# Residue replacements in a minibinder against a peptidase C39 domain

The target is a peptidase C39 domain-containing protein from the bacterial candidate phyla.

Target sequence: MPFTESSMTPAKSSLRVPFFRQRTEYTCGPRALQMVLAYYGTRVTISALLKICKAKKSTGTERKHLIAAASSFGYRVHAKNDSNISAVCSYVARGIPVIVNYRHISSEGHYAVVVGCTRTDLILNDPWYGAGWRISKQDFLKRWYGYHVNKHTRWMMAVYT

Starting binder sequence: MKKLLEILDQITETIKDLPYMIKVMVKIIKKMKKNPGSEEEKLYKKELEHVAENFVEYSKLLEKQIEELIKEIKKEQ

Predicted complex (target, then binder):
């Protein structure tokens, strides 16, 4: 049993997304993508992903670079601002993990992977907080924005075959 | 013998996650100290508990990996 599901009691509908923890402040984007790629059977090292995503120690990973990186592995990508919880949970219900960017304690633009939805909560594989991080939908909505030139709101990125 | 090296690599990767998890917990605790009694502190406490629970799971994983290593050593001649 991989570690990714043992730190919590997940809902039965949680996707079995392999978990990779970030080890530095700036690598959450590449780690989120690494988890999604591994879910679909594509294994890539973090060092390769840092280069492919054009990650920078000062600014992390730009959303456009994360999108381009996922596409370079041959996956379809649907990314948008101004999404909603229902849309994200619809993807998850169909077996599609969703990368989100939200405000969190160490960063105004933090990437994590939504792997499950309950009636009241999102379940995240969060490179910072760990696998199976449970946050209420209400609390997540208050934080669902990232730091960028135009302050993006409710950004999501679905990666699928 | 190749299996032994693979298990040791897994143990190494498990151990490599631990220092940053500690830094995460320290950062959360510092935020709690700056915001005593606030609604933010309540959320920080939940975050801290989650990271600490993940740390427990790492301890269990490491124990299991060591048990696998010992088992594999016993198979060697």
């Amino acid at each position: 049993m991989p570690f990714t599901e043992s730190s919590m009691t997940p809902a039965k509908s949680s996707l079995r997304v392999p978990f990779f923890r970030q080890r530095t402040e700036y690598t959450c984007g590449p780690r989120a993508l690494q988890m999604v790629l591994a879910y679909y059977g594509t294994r890539v090292t973090i060092s390769a992903l840092l280069k492919i995503c054009k990650a920078k120690k000062s600014t992390g990973t730009e959303r456009k670079h994360l999108i381009a990186a996922a596409s370079s592995f041959g996956y379809r990508v649907h990314a948008k601002n101004d999404s909603n919880i229902s849309a994200v949970c619809s993807y998850v219900a169909r077996g599609i993990p969703v990368i989100v960017n939200y405000r969190h304690i160490s960063s105004e633009g933090h990437y994590a992977v939504v792997v499950g939805c309950t009636r009241t909560d999102l379940i995240l594989n969060d490179p910072w907080y760990g696998a199976g991080w449970r946050i209420s939908k209400q609390d997540f909505l208050k934080r669902w924005y990232g730091y960028h030139v135009n302050k993006h709101t409710r950004w999501m990125m679905a990666v699928y075959t | 013998m190749k299996k032994l090296l693979e298990i040791l690599d897994q143990i190494t990767e498990t151990i490599k996650d631990l220092p940053y998890m500690i830094k995460v917990m320290v950062k959360i605790i510092k935020k709690m100290k700056k915001n005593p009694g606030s609604e933010e502190e309540k959320l920080y406490k939940k975050e801290l508990e989650h990271v600490a629970e993940n740390f427990v799971e790492y301890s269990k994983l490491l124990e299991k990996q060591i048990e696998e290593l010992i088992k594999e050593i016993k198979k060697e001649q």

All structures and binding effects described here are computed predictions, and none has been measured.

## Mutant 1: M21Q and E47Q

Binder Met21, on helix 1, lies against the target's Arg21. Glu47, on helix 2, hydrogen-bonds to target Tyr129 and rests on that ring and Trp133.

Computed binding is essentially unchanged, so the starting design remains the incumbent. Both glutamines keep the old contacts, and binder Glu40 gains a salt bridge to target Arg143. The charge at position 47 appears dispensable.

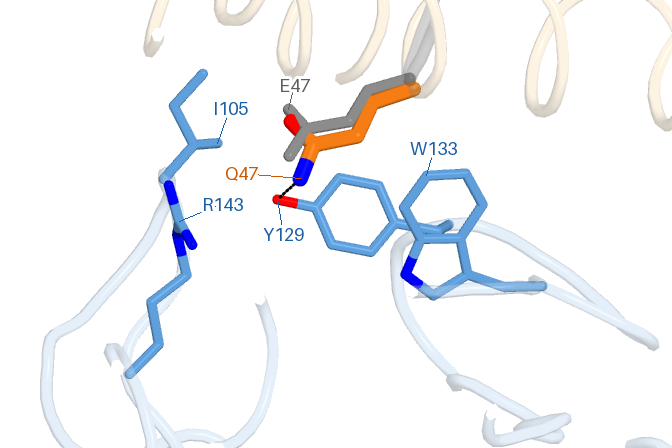
E47Q near target Tyr129 and Trp133, with the old side chain gray, the new one orange and target residues blue. Throughout, dashed lines are the polar contacts of just the one model drawn; the description keeps to bonds found in a majority of the models.

## Mutant 2: K46R and E47D

Both replacements preserve charge on helix 2, where Lys46 grazes target Trp133 and Glu47 contacts target Tyr129 and Trp133.

The mutant ranks far lower and is dropped. The model cannot place it reliably, so no new contacts can be read. The shorter aspartate may hold its charge awkwardly beside the aromatic rings, but the arginine could also be responsible.

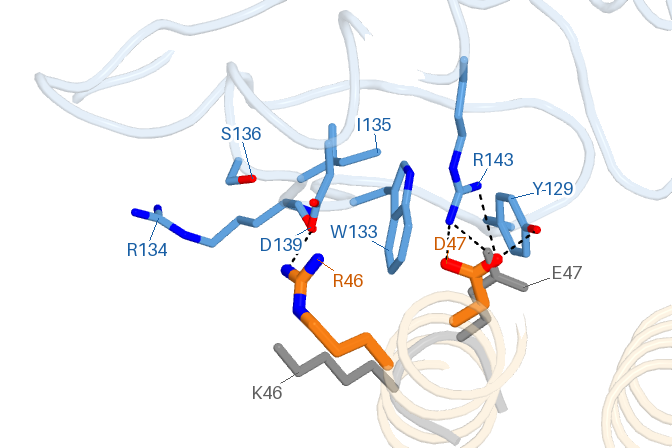
E47D and K46R, with target Tyr129, Trp133, Arg134 and Arg143.

## Mutant 3: E13R and E53P

Glu13, on helix 1, holds target Arg23 through a salt bridge and a backbone hydrogen bond. Glu53, on helix 2, has no lasting contact with the target.

Computed binding goes down, and the incumbent stays. Arg13 keeps only the backbone bond, and binder Asn54 loses its hydrogen bond to target Arg21. The charge reversal may contribute, as may the proline, which tends to distort a helix and sits right beside Asn54.

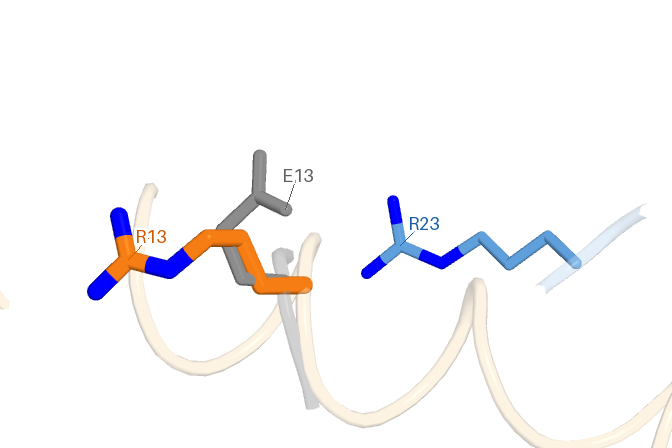
E13R beside target Arg23.

## Mutant 4: K46D and V51K

On helix 2, Lys46 only brushes target Trp133, while Val51 sits against target Tyr129.

The calculation strongly disfavors the pair, and neither is kept. The binding geometry is too uncertain to describe. A long, charged lysine may be hard to accommodate against the tyrosine ring, though its effect cannot be separated from the charge reversal at 46.

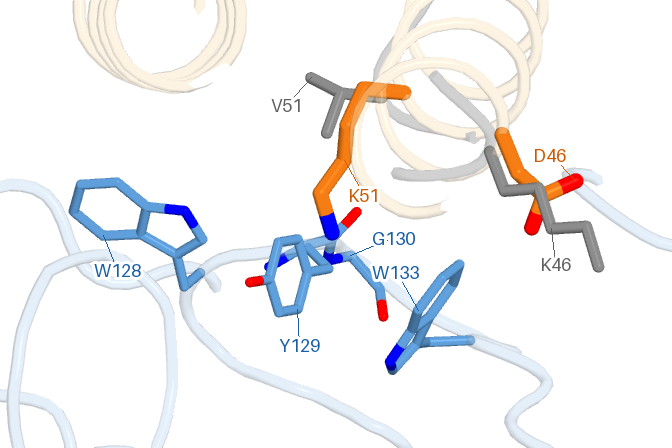
V51K and K46D laid onto the earlier design's pose, with target Trp128, Tyr129 and Trp133.

## Mutant 5: Y20S and Y58D

Tyr20, on helix 1, covers the target loop from Gln22 to Glu25, hydrogen-bonds to Glu25 and also reaches Trp128. Tyr58, on helix 2, leans on target Phe3.

By the model, this mutant is much less likely to bind, and it is set aside. No dependable arrangement of the complex emerges. Exchanging two large rings for small polar groups probably removes too much contact surface.

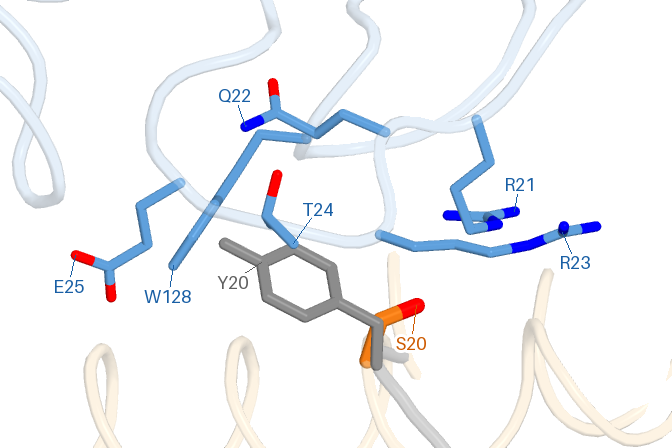
Y20S with target Arg21 through Glu25 and Trp128.

## Mutant 6: V24Q and E47A

Val24, on helix 1, touches target Trp128. Glu47 supplies helix 2's hydrogen bond to the target's Tyr129 side chain and also meets Trp133.

Computed binding goes up, and this mutant becomes the incumbent. Gln24 stays against Trp128 while adding hydrogen bonds to its backbone and to target Arg21. Ala47 gives up the hydrogen bond but still touches both rings. Binder Lys27 now reaches target Ile105, and Glu40 pairs with target Arg143. The gain may come from the longer reach at 24, from removing a charge beside the rings, or from both.

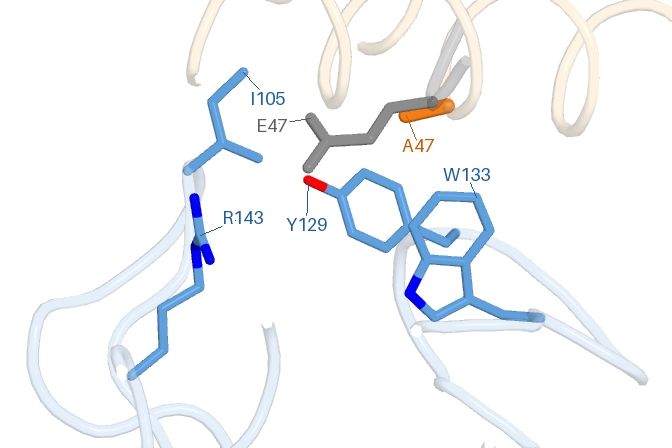
E47A with target Ile105, Tyr129, Trp133 and Arg143.

## Mutant 7: I28V and E40W

In the incumbent, Ile28 on helix 1 contacts target Ile105 and Trp128, and Glu40 on helix 2 forms a salt bridge with target Arg143.

The result is inferior by the score and is not carried forward. Val28, one carbon smaller, no longer reaches Ile105. Trp40 lies against target Arg103 and Arg143 but cannot form a salt bridge. Binder Lys27 and Ala47 also lose contacts, suggesting a generally looser fit.

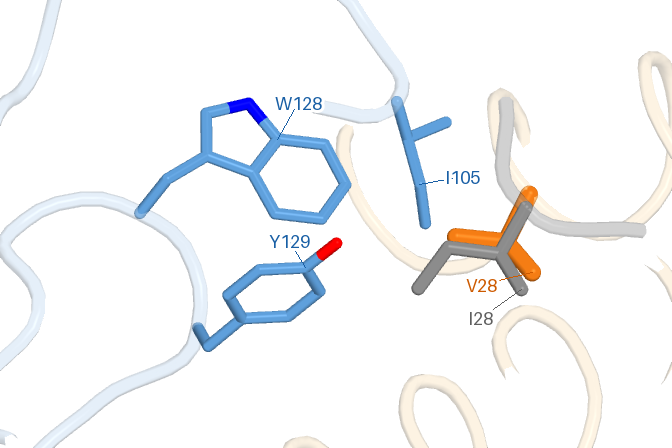
I28V near target Ile105, Trp128 and Tyr129.

## Mutant 8: Q10F and L43I

Gln10, on helix 1, makes only glancing contact with target Met1. Leu43, on helix 2, rests on target Trp133 and Arg143.

The ranking hardly moves, and the incumbent is retained. Phe10 finds no steady partner, while Ile43 keeps Trp133 and trades Arg143 for target Asp139. An isomer of leucine seems to offer this patch an equivalent surface.

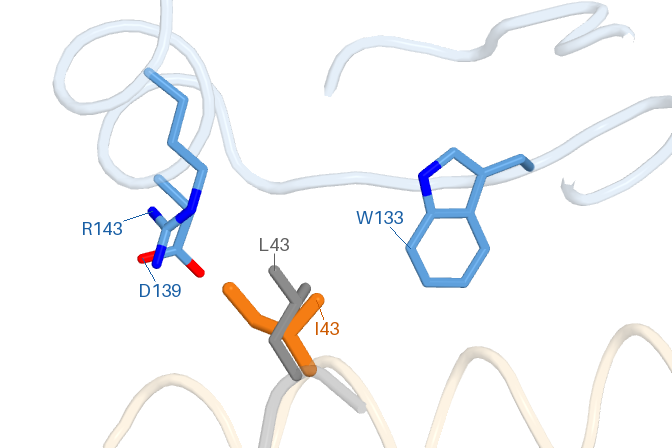
L43I with target Trp133, Asp139 and Arg143.

## Mutant 9: E13N and K27E

Two salt bridges from helix 1 are involved: Glu13 to target Arg23, and Lys27 to target Glu25. Lys27 also lies along target Ile105 and Trp128.

This mutant ranks lower and is discarded. Asn13 retains just the backbone hydrogen bond to Arg23. Glu27 loses the nonpolar contacts and puts a negative charge near Glu25. Turning attraction into repulsion is a plausible cause, although the bridge at 13 disappears at the same time.

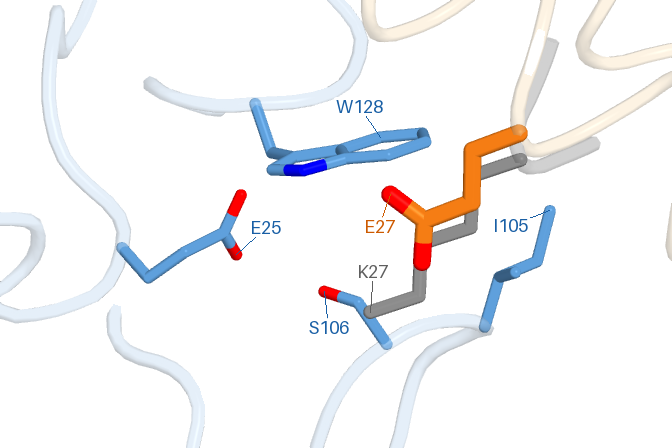
K27E with target Glu25, Ile105 and Trp128.

## Mutant 10: Q24Y and L43F

Gln24 hydrogen-bonds to target Arg21 and the Trp128 backbone, and touches Trp128. Leu43 contacts target Trp133 and Arg143.

The calculation favors this mutant, which takes over as the incumbent with Ala47 retained. Tyr24 stays on Trp128 and exchanges the old hydrogen bonds for one to the target's Gln22 backbone. Phe43 spans the target's Trp133 and Ile135 on a strand and Asp139 and Arg143 on a helix. Binder Ile28 shifts from target Ile105 to Tyr129. The broad rings probably fill these sites more completely, though their separate shares are unknown.

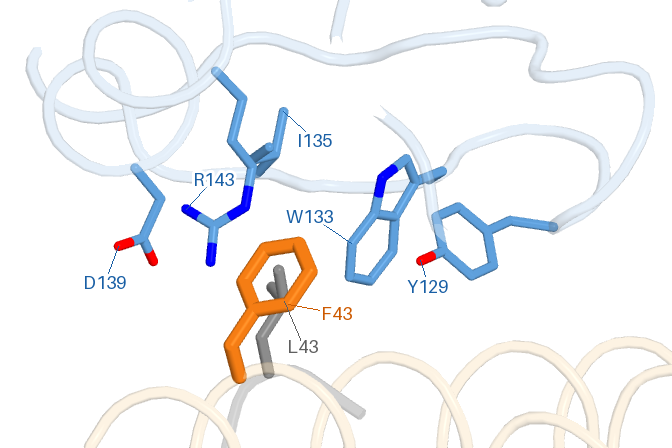
L43F with target Trp133, Ile135, Asp139 and Arg143.

## Mutant 11: K16L and Y24Q

Lys16, on helix 1, lies against target Arg23 despite their shared positive charge. Tyr24 contacts target Trp128 and bonds to the Gln22 backbone.

Computed binding falls, so the incumbent stands. Leu16 keeps its contact without the repulsion. Gln24 recovers its earlier hydrogen bonds, and binder Tyr20 regains contacts along the target's Gln22 to Glu25 loop, but Ile28 leaves target Tyr129. The added polar contacts may not make up for the missing ring, although Leu16 could also carry a cost.

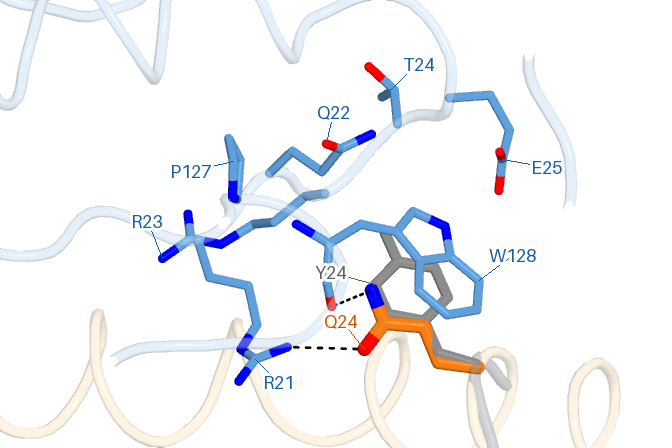
Y24Q with target Arg21, Gln22 and Trp128.

## Mutant 12: F43Y and V51Q

On helix 2, Phe43 covers target Trp133, Ile135, Asp139 and Arg143, and Val51 touches target Tyr129.

By the model, the mutant is about as likely to bind as the incumbent, which stays. Tyr43 preserves the phenylalanine's contacts. Gln51 remains on Tyr129 and adds hydrogen bonds to target Arg21 and the Trp128 backbone, while binder His50 gains one to the target's Trp133 backbone. These bonds may only repay the cost of taking polar groups out of water.

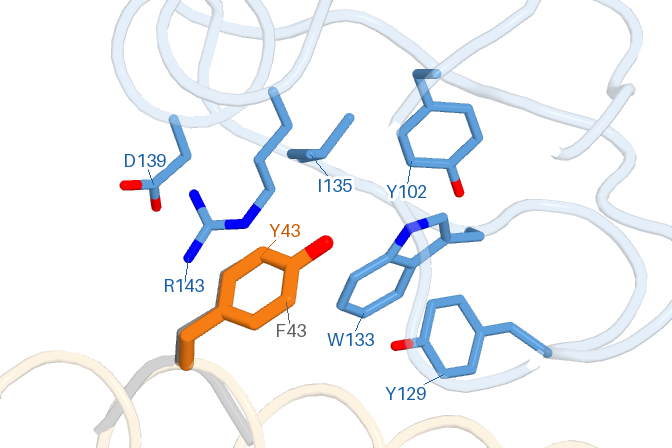
F43Y with target Trp133, Ile135, Asp139 and Arg143.

## Mutant 13: E13N and F43Y

Glu13 touches target Pro2 and makes its salt bridge and backbone hydrogen bond with target Arg23. Phe43 occupies the patch between target Trp133 and Arg143.

The calculation shows no clear preference, and neither replacement is adopted. Asn13 keeps only the backbone bond, binder Lys16 is no longer close to Arg23's charge, and Tyr43 again matches phenylalanine's contacts. The bridge at 13 thus seems expendable here, which points toward K27E as the likelier liability in mutant 9.

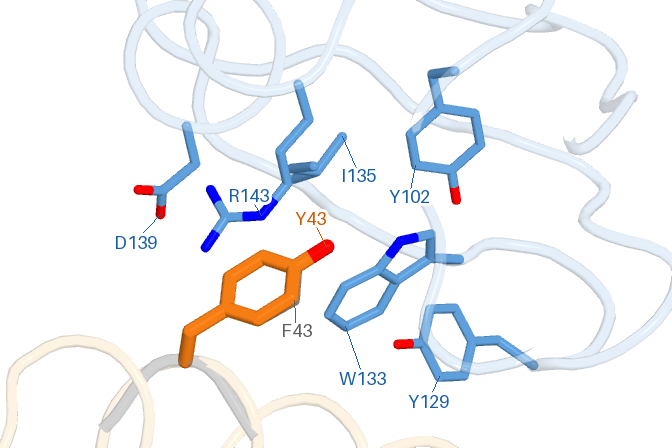
F43Y among target Tyr102, Trp133, Ile135 and Arg143.

## Mutant 14: E13N and Y24Q

Both sites on helix 1 face the same target loop: Glu13 pairs with Arg23, and Tyr24 bonds to the Gln22 backbone while resting on target Trp128.

The combination is inferior by the score and is not kept. Asn13 loses the salt bridge, Gln24 bonds to target Arg21 and the Trp128 backbone, and binder Ile28 again loses target Tyr129. Since E13N is tolerated alongside F43Y, losing Tyr24 is the more probable cause.

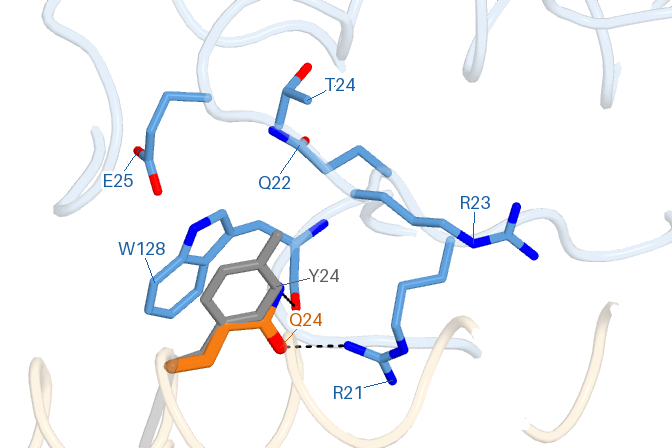
Y24Q beside target Arg21 through Glu25 and Trp128.

## Mutant 15: Y24Q and V51Q

Tyr24 on helix 1 and Val51 on helix 2 rest on neighboring target rings, Trp128 and Tyr129 respectively.

The mutant ranks below the incumbent, which is unchanged. Both glutamines hydrogen-bond to target Arg21, and Gln51 takes the bond to the Trp128 backbone. Binder positions 28, 50 and 51 all lose their packing against Tyr129. Three different pairings with Y24Q now rank lower, supporting the inference that the ring at 24 matters.

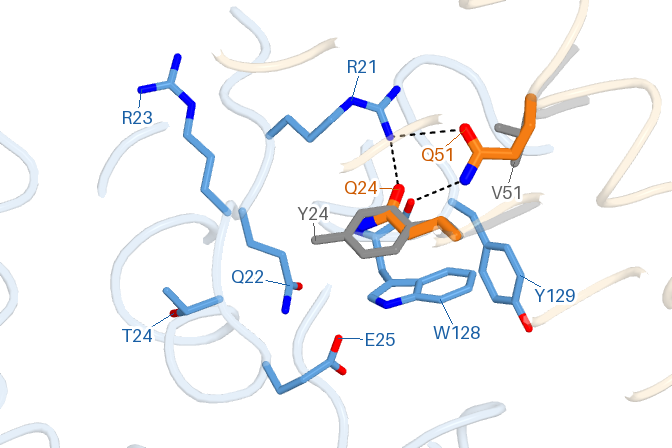
Y24Q and V51Q with target Arg21, Trp128 and Tyr129.

## Mutant 16: Y24L and F43R

Tyr24 meets target Trp128 and the Gln22 backbone, while Phe43 spreads across target Trp133, Ile135, Asp139 and Arg143.

Computed binding drops sharply, and the incumbent holds. Leu24 touches Trp128 but offers no side-chain hydrogen bond, and binder Ile28 loses target Tyr129. Arg43 contacts only Arg143, placing two positive charges together. Lost aromatic packing and repulsion probably both contribute.

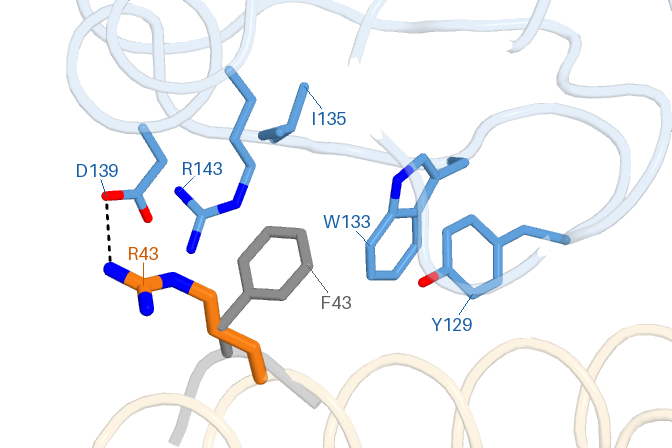
F43R with target Trp133, Ile135, Asp139 and Arg143.

## The resulting design

The best design is mutant 10, which differs from the start by V24Y, L43F and E47A. It ranks far above the starting binder, and its interface is predicted with confidence.

Final binder sequence: MKKLLEILDQITETIKDLPYMIKYMVKIIKKMKKNPGSEEEKFYKKALEHVAENFVEYSKLLEKQIEELIKEIKKEQ

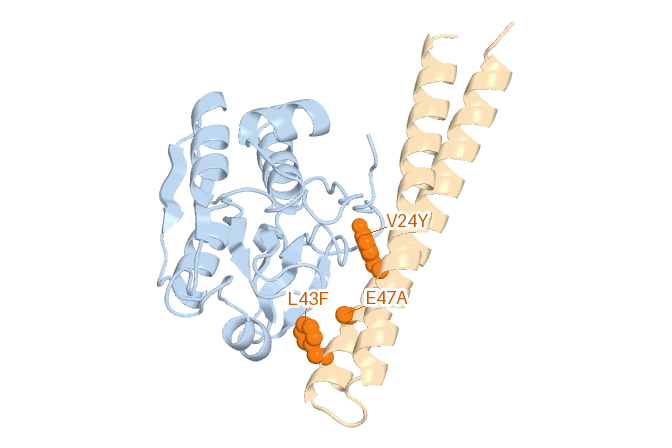
The whole final complex, with the target pale blue, the binder pale orange and side chains that differ from the start shown as orange spheres.

## What this target wants from a binder

The predictions favor broad coverage of the target's Trp128, Tyr129 and Trp133. At binder position 24 they prefer tyrosine, which combines packing on Trp128 with a backbone hydrogen bond. At 43 they favor phenylalanine or tyrosine across the patch from target Trp133 to Arg143. Alanine suffices at 47, and Ile28 and Val51 complete the nonpolar cover, with neutral glutamine tolerated at 51 when Tyr24 is present.

Polar contacts surround this center. Binder Asp17 and Glu13 pair with target Arg23, although the bridge from 13 appears optional. Lys23 and Lys27 pair with target Glu25, and Glu40 with target Arg143. Binder His50 and Asn54 hydrogen-bond to the target backbone around Ala131, Asn54 and Tyr58 bond to target Arg21, and Tyr20 rests on target Arg23.

The calculation disfavors mutants that shrink the rings at 20, 24, 43 or 58, or that bring like charges together through Glu27 or Arg43. Those carrying Asp47, Lys51, Pro53, or Val28 with Trp40 also rank lower. Because every replacement comes paired with another, these individual preferences remain inferences. Overall, the model favors close aromatic packing and complementary charge over simply adding hydrogen bonds.